# Reshaping a nanobody interface with a fungal cupin protein

The target was the (S)-ureidoglycine aminohydrolase cupin domain-containing protein from Aspergillus niger.

Target sequence: MTFQHYPQAQSKFEIPLRLGNNVYLGDVLSNHETNPGNPFSAGFFKQTKGEPLKDFVYKSDEMKIILEGEVIVTDAEGNKVTGKPGDVFFFPKGKPFTFDTPDYVLAFLVIQRPPLDALKK

Starting nanobody, numbered sequentially rather than by an antibody scheme: EVQLVESGGGLVQPGGSLRLSCAASGRTDDLFAVGWFRQAPGQEREFVALILWDYPLTDYSDSAKGRFTISRDNAKNTVYLQMNSLKPEDTGVYFCAALSYHRADYHYWGQGTQVTVSS

In silico complex, binder last:
Amino acid sequence: MTFQHYPQAQSKFEIPLRLGNNVYLGDVLSNHETNPGNPFSAGFFKQTKGEPLKDFVYKSDEMKIILEGEVIVTDAEGNKVTGKPGDVFFFPKGKPFTFDTPDYVLAFLVIQRPPLDALKK
Amino acid sequence: EVQLVESGGGLVQPGGSLRLSCAASGRTDDLFAVGWFRQAPGQEREFVALILWDYPLTDYSDSAKGRFTISRDNAKNTVYLQMNSLKPEDTGVYFCAALSYHRADYHYWGQGTQVTVSS
């Protein structure tokens, strides 16, 4: 595992569409190759106005910082938090969350799982 | 502790269709992804398609895009690969493989099912 630098990743990384027409997720980097038993991966989440991402159940712990726009996060009990740029979230494994936005949101995340692009080899 | 059994291979004419099945059993609660790979005689194994076990996310090789569809039936612990518009170059042994969260690579493999696309 070597030192890595991804200049301007926020504007230059092409985040793949993953669900419907409005939920994007992609990993920029990971320590998976050298730490396969306990990897973390980091990348971008983007959501645009549209159908909410309902009852997403995490299978790994995730930390997320909001970079642009805003996100409305609802837990299983209906409690809502509006995330704004600079806000940091922790999403525990095993818990459902609903994500929505009035316009768009861009976030950077770190999650305990293999990177999505490692699944092709 | 996870066993994968492929089925649905066979002989088909160019332009035809086949649906492969991959039945998973054992301790499937730790799976992260299931993939289909194929190997033609004298060739290295190559990626075809994947689906995440717990997320609605799929991906495909360039050769599979637009022709193949991977799907999952969680009630049956089964992953399907629908193959349409088959070409002779799709001929090979198709393997189902699973990656758990604790492994560096696909650790669990089925024994393979033969697909032959020929006139």
């Amino acid at each position: 595992m070597t030192f890595q630098h991804y200049p301007q990743a926020q504007s230059k990384f092409e985040i793949p569409l993953r669900l419907g027409n409005n939920v994007y997720l992609g990993d920029v980097l990971s320590n998976h190759e050298t730490n396969p038993g306990n990897p973390f991966s980091a990348g971008f989440f983007k959501q645009t106005k549209g159908e909410p991402l309902k009852d997403f159940v995490y299978k790994s712990d995730e930390m997320k910082i909001i970079l642009e726009g805003e996100v409305i996060v609802t837990d299983a009990e209906g409690n809502k938090v509006t995330g704004k740029p600079g806000d940091v979230f922790f999403f525990p494994k095993g818990k459902p969350f609903t994500f929505d936005t009035p316009d768009y949101v861009l976030a950077f995340l770190v999650i305990q799982r293999p990177p999505l692009d490692a699944l092709k080899k | 502790e996870v066993q994968l059994v492929e089925s649905g291979g066979g002989l088909v004419q160019p332009g035809g269709s086949l649906r492969l099945s991959c039945a998973a059993s054992g301790r499937t609660d730790d799976l992260f992804a299931v993939g289909w790979f194929r190997q033609a005689p004298g060739q290295e194994r190559e990626f075809v398609a994947l689906i995440l076990w717990d997320y609605p996310l799929t991906d495909y090789s360039d050769s599979a895009k637009g022709r193949f569809t991977i799907s999952r039936d969680n009630a049956k612990n089964t992953v399907y690969l629908q193959m349409n518009s088959l070409k002779p170059e799709d001929t090979g042994v198709y393997f189902c493989a699973a990656l758990s969260y604790h492994r560096a690579d696909y650790h669990y493999w089925g024994q393979g099912t033969q697909v032959t696309v020929s006139s």

Every structure and outcome here came from computation, and none was measured at the bench.

## CDR3 at the rim of the interface

The first variant changed binder serine 100 to aspartate, at a position with no lasting contact with the target. Predicted affinity rose, and the swap was kept. Asp100 made no lasting contact either, but the nanobody shifted: target Lys59 gained a salt bridge from binder Asp54 and a hydrogen bond from the backbone of binder Asp29. Binder Phe32 moved from target Arg113 and Pro114 onto Leu116. The benefit was probably indirect, perhaps through the shape of CDR3.

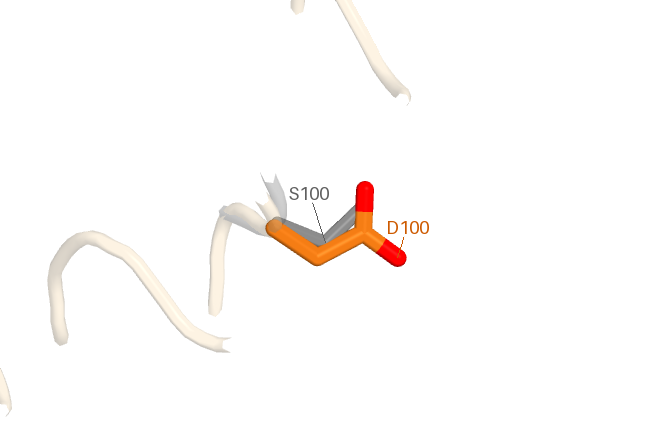
Serine 100 to aspartate, with the old binder laid onto the new pose, the old side chain gray and the new one orange; target residues, blue elsewhere, are too distant to appear. Dashes in these pictures mark polar contacts in a single prediction; the discussion ignores those that don't recur across predictions.

On that background, binder arginine 103, which only grazed target Pro114, became asparagine. This variant underperformed in silico and was dropped. The Asn103 backbone hydrogen-bonded to target His32, but the pose moved and both new links to target Lys59 disappeared, which may have outweighed the gain.

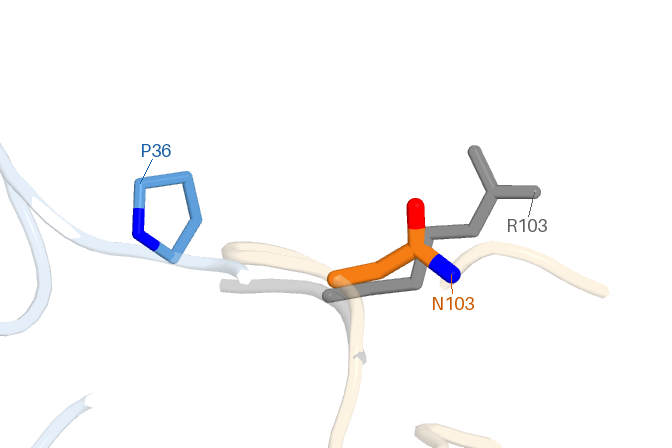
Arginine 103 to asparagine near target Pro36, with the old binder laid onto the new pose.

## CDR2 and its neighboring loops

Binder tyrosine 55 to tryptophan enlarged a ring that lay against target Leu53, Lys54 and Phe56 and hydrogen-bonded to the Lys54 backbone. The swap was predicted to impair binding and was not kept. The complex could not be modelled reliably, so the new contacts were unknown. Tryptophan lacks the hydroxyl and may also have been too bulky.

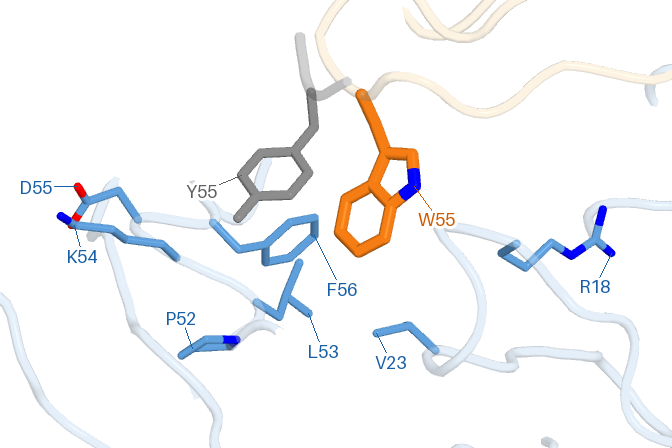
Tyrosine 55 to tryptophan, with target residues including Leu53, Lys54 and Phe56.

The next variant combined binder leucine 31 to phenylalanine with aspartate 54 to leucine. Leu31 had brushed target Lys59, and Asp54 had formed the salt bridge with it. Predicted affinity fell sharply, and both swaps were discarded. No dependable pose emerged. Surrounding a lysine with hydrophobic groups while removing its counter-charge was a plausible cause, though the two effects could not be separated.

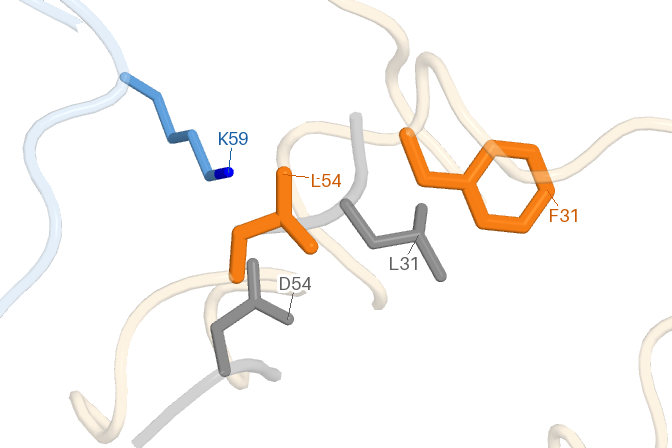
Aspartate 54 to leucine and leucine 31 to phenylalanine beside target Lys59.

Binder tyrosine 55 to arginine came together with aspartate 105 to threonine. The tyrosine had rested on target Leu53, Lys54 and Phe56, while Asp105 in CDR3 just reached target Ala118. The pair badly underperformed the best design so far in silico, and its placement was uncertain. A flexible, positive arginine may have been a poor substitute for a ring near target lysines, but the threonine could also have contributed.

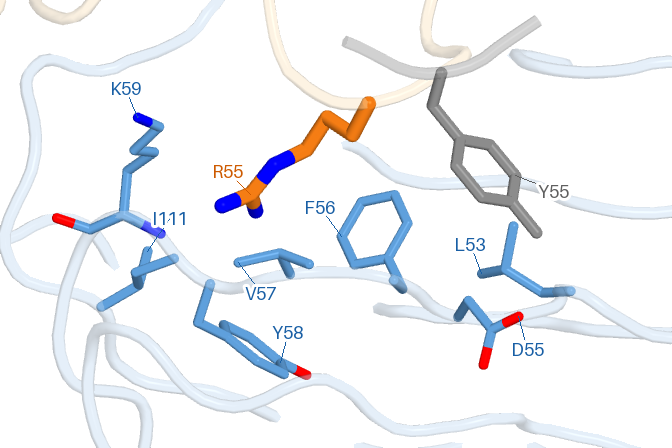
Tyrosine 55 to arginine, with target residues including Leu53, Phe56 and Lys59.

Another pair changed binder leucine 57 to threonine and aspartate 105 to leucine. Leu57 had nestled against target Leu19 and Leu53, whereas Asp105 had only its marginal contact with target Ala118. Together they were predicted to impair binding severely and were set aside. Without a trustworthy pose, I could only suspect that the smaller, polar threonine covered the target leucines less well, or that CDR3 needed its aspartate.

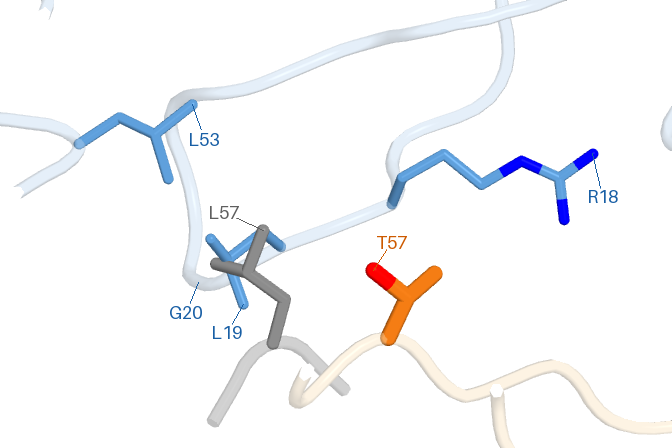
Leucine 57 to threonine among target Arg18, Leu19, Gly20 and Leu53.

## The loops facing target Pro114 and Phe56

Binder aspartate 100 to threonine was paired with arginine 103 to asparagine. Asp100 had no regular partner on the target, and Arg103 skimmed target Pro114. Predicted affinity fell, so the best design so far stood. The variant had no well-defined pose, and since Asn103 had already been unfavorable alone, the threonine's role stayed unclear.

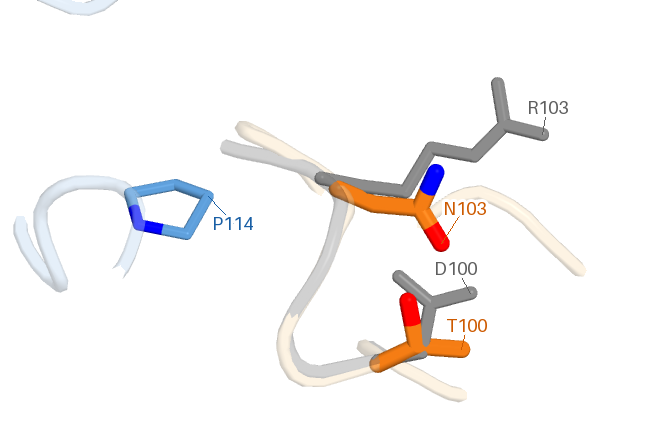
Arginine 103 to asparagine and aspartate 100 to threonine, with target Pro114 and the variant laid onto the earlier design's pose.

Next came binder leucine 31 to phenylalanine with tyrosine 55 to aspartate, altering the light contact with target Lys59 and the ring against target Leu53, Lys54 and Phe56. This variant underperformed by a wide margin in silico and was dropped. It could not be placed with confidence. Aspartate offers little of tyrosine's packing surface or reach, although Phe31 might have shared the blame.

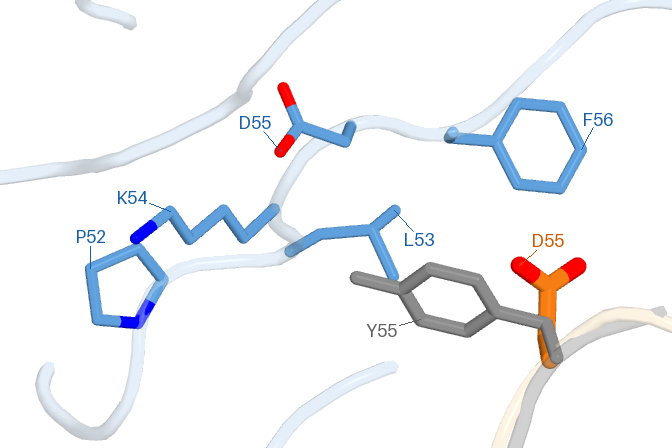
Tyrosine 55 to aspartate beside target Pro52 through Phe56, with the variant laid onto the earlier design's pose.

Binder arginine 103 to serine shortened the side chain at the edge of target Pro114. The swap was predicted to impair binding, and arginine stayed. Ser103 made only glancing contact with target Pro36 and Pro114. As the nanobody shifted, its Asp29 and Thr58 lost backbone hydrogen bonds to target Lys59 and Gly20, respectively. As with asparagine, the cost seemed to arise elsewhere in this pose.

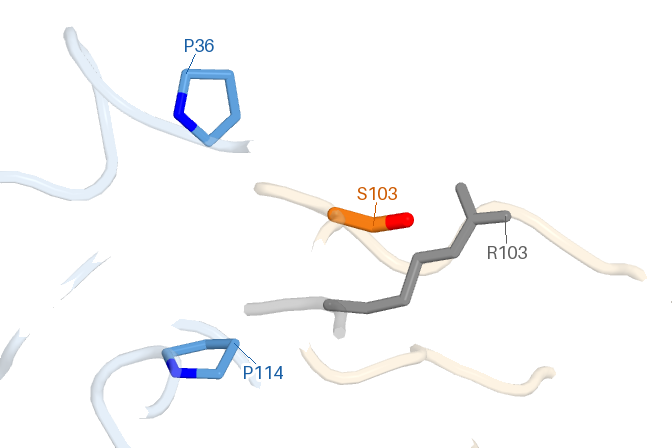
Arginine 103 to serine near target Pro36 and Pro114.

Binder phenylalanine 32 to tyrosine was tried with leucine 52 to valine. Phe32 had pressed against target Leu116 and Leu119, and Leu52 had scarcely reached target Leu19. Predicted affinity fell steeply, and neither swap was retained. The modelled arrangement was too uncertain to read. A hydroxyl among leucines could have been costly, as could a shorter, branched residue supporting CDR2.

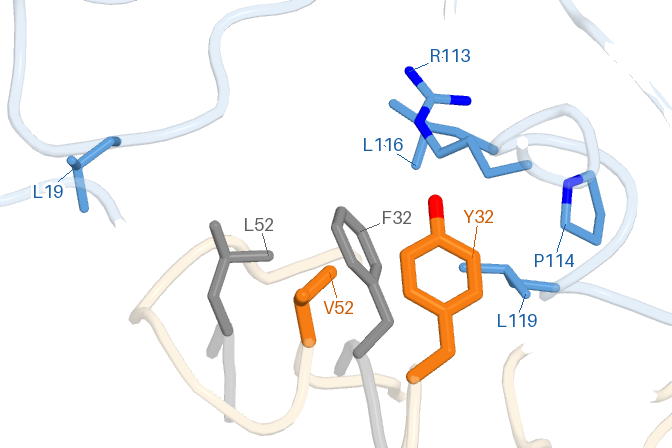
Phenylalanine 32 to tyrosine and leucine 52 to valine, with target residues including Leu19, Leu116 and Leu119.

## Along the target's C-terminal tail

The next variant changed binder threonine 58 to valine and tyrosine 106 to lysine. Thr58 had shared a main-chain hydrogen bond with target Gly20, while Tyr106 had leaned on target Leu119 and hydrogen-bonded to its backbone. The pair greatly outperformed the best design so far in silico, and both swaps joined Asp100.

Val58 only brushed target Arg18, and Lys106 had no persistent contact, so their own contacts did not explain the gain. The pose had shifted, adding target Arg113, Pro114 and Pro115 to the surface under binder Phe32 and breaking the salt bridge from binder Asp54 to target Lys59. Better seating of that ring may have helped, but neither swap could be credited alone.

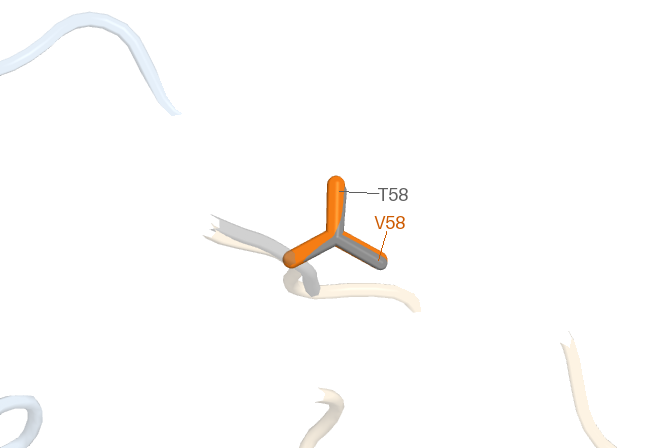
Threonine 58 to valine, with the old binder laid onto the new pose and no target residue near enough to draw.

Binder leucine 99 to asparagine replaced a hydrophobic contact with target Pro114 and Ala118. It was predicted to improve binding and was carried forward. Asn99 lay against target Leu119, and CDR3 gave up backbone hydrogen bonds to target Pro36. Meanwhile binder Leu52 met target Leu116, and target Arg18 gained a main-chain hydrogen bond with binder Val58 and a salt bridge with binder Asp59. The swap apparently traded CDR3 contacts for a closer fit along CDR2.

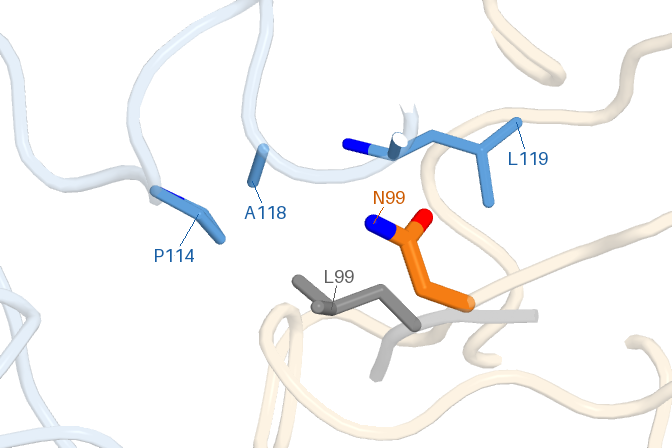
Leucine 99 to asparagine beside target Pro114, Ala118 and Leu119.

Binder phenylalanine 32 to isoleucine was then combined with leucine 57 to isoleucine. Phe32 had spanned target Arg113 through Leu116, and Leu57 had rested on target Arg18. Predicted affinity fell a long way, and the pair was rejected. Ile32 reached only target Pro114 and Leu116, although Ile57 spread across target Leu17, Arg18 and Leu19. Binder Tyr55, which by now engaged target Lys59, lost that hold. The missing flat ring at position 32 was a plausible cause, but so was a disturbed CDR2.

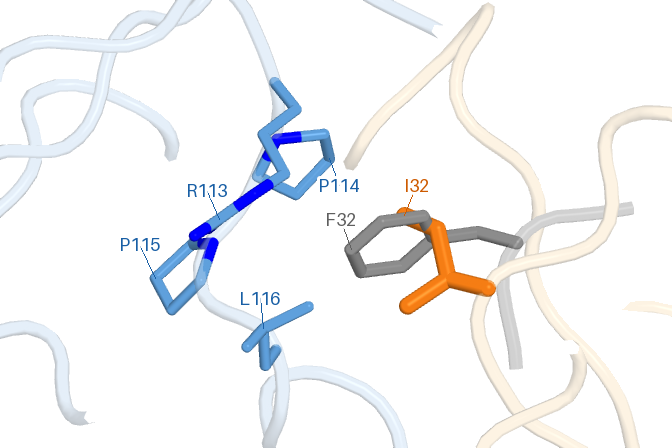
Phenylalanine 32 to isoleucine against target Arg113, Pro114, Pro115 and Leu116.

Binder proline 56 to glutamate accompanied histidine 107 to leucine. Pro56 had sat on target Leu19, while His107 had both contacted target Leu119 and hydrogen-bonded to its backbone. The variant underperformed in silico and was not kept. Glu56 hardly reached target Arg18 and Leu19, and Leu107 preserved the packing without the hydrogen bond. Losing either that bond or proline's rigid, nonpolar contact could have accounted for the result.

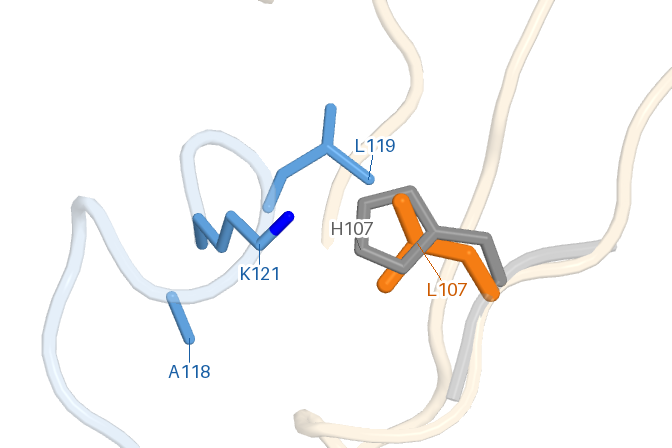
Histidine 107 to leucine near target Ala118, Leu119 and Lys121.

## Around target Arg18

Binder leucine 50 to tyrosine was paired with arginine 103 to asparagine. Leu50 had contacted target Leu119 and Lys120, and Arg103 now lay against target Pro36. Predicted affinity rose, and both swaps were kept.

Tyr50 hydrogen-bonded to target Arg18, Asp117 and the Leu116 backbone, while fitting against Leu116, Asp117 and Lys120. The backbone of binder Val58 gained a further bond to target Arg18, and Asn103 merely grazed target Pro36. A ring tipped with a hydroxyl seemed well suited to this partly polar site, but Tyr50 was never tested alone, nor was Asn103 in this background.

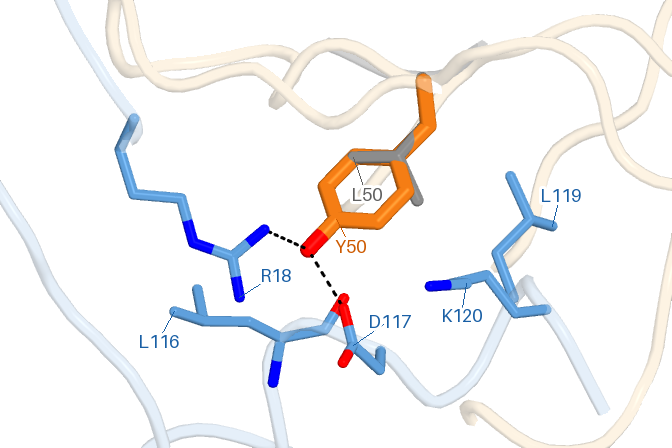
Leucine 50 to tyrosine among target Arg18, Leu116, Asp117, Leu119 and Lys120.

Binder leucine 57 to glutamine put a polar side chain where leucine had lain along target Arg18. The swap was predicted to impair binding, so leucine stayed. Gln57 still touched target Arg18, leaving the contacts with no clear explanation to offer. Leucine may simply have matched the arginine's aliphatic stem better.

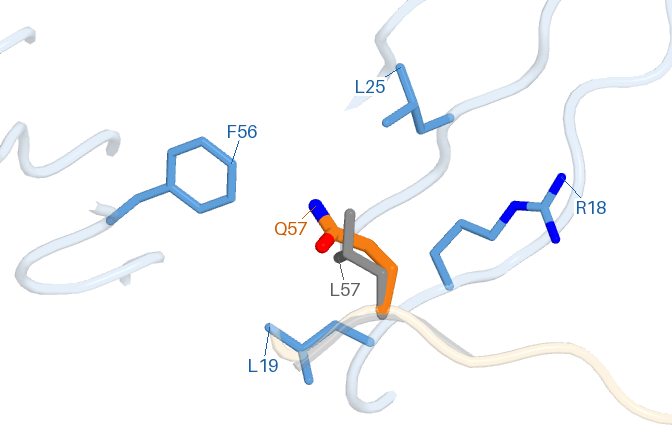
Leucine 57 to glutamine with target Arg18, Leu19, Leu25 and Phe56.

## The interface as a whole

The best design overall carried Tyr50, Val58, Asn99, Asp100, Asn103 and Lys106. It far outperformed the starting nanobody in silico, and its interface was modelled with confidence.

Final sequence: EVQLVESGGGLVQPGGSLRLSCAASGRTDDLFAVGWFRQAPGQEREFVAYILWDYPLVDYSDSAKGRFTISRDNAKNTVYLQMNSLKPEDTGVYFCAANDYHNADKHYWGQGTQVTVSS

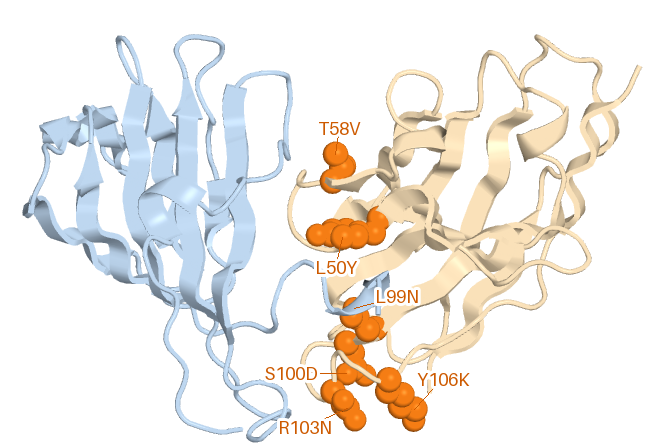
The whole final complex, with the target pale blue, the binder pale orange and the side chains that differ from the start as orange spheres.

The predictions favored a binder that held the target's C-terminal tail and the Arg18 loop together. Aromatic residues appeared central: binder Phe32 across target Arg113 to Leu116, binder Tyr50 bridging target Arg18 and Asp117, and binder Tyr55 against target Phe56 and Lys59. Nonpolar binder Pro56 and Leu57 covered target Leu19 and Arg18, while acidic binder Asp59 paired with target Arg18 and Lys120, despite the nearby target Asp117. At target Leu119, the favored binder residues were Asn99 and His107, polar side chains that could still pack, with the histidine also bonding to the tail's backbone.

Peripheral binder positions such as 100 and 103 seemed to act through the pose, so their preferences may depend on context. Although several swaps were tested only in pairs, the predictions argued against replacing binder Phe32 or Tyr55, making positions 56 or 57 polar, or putting leucine in place of Asp54 or His107.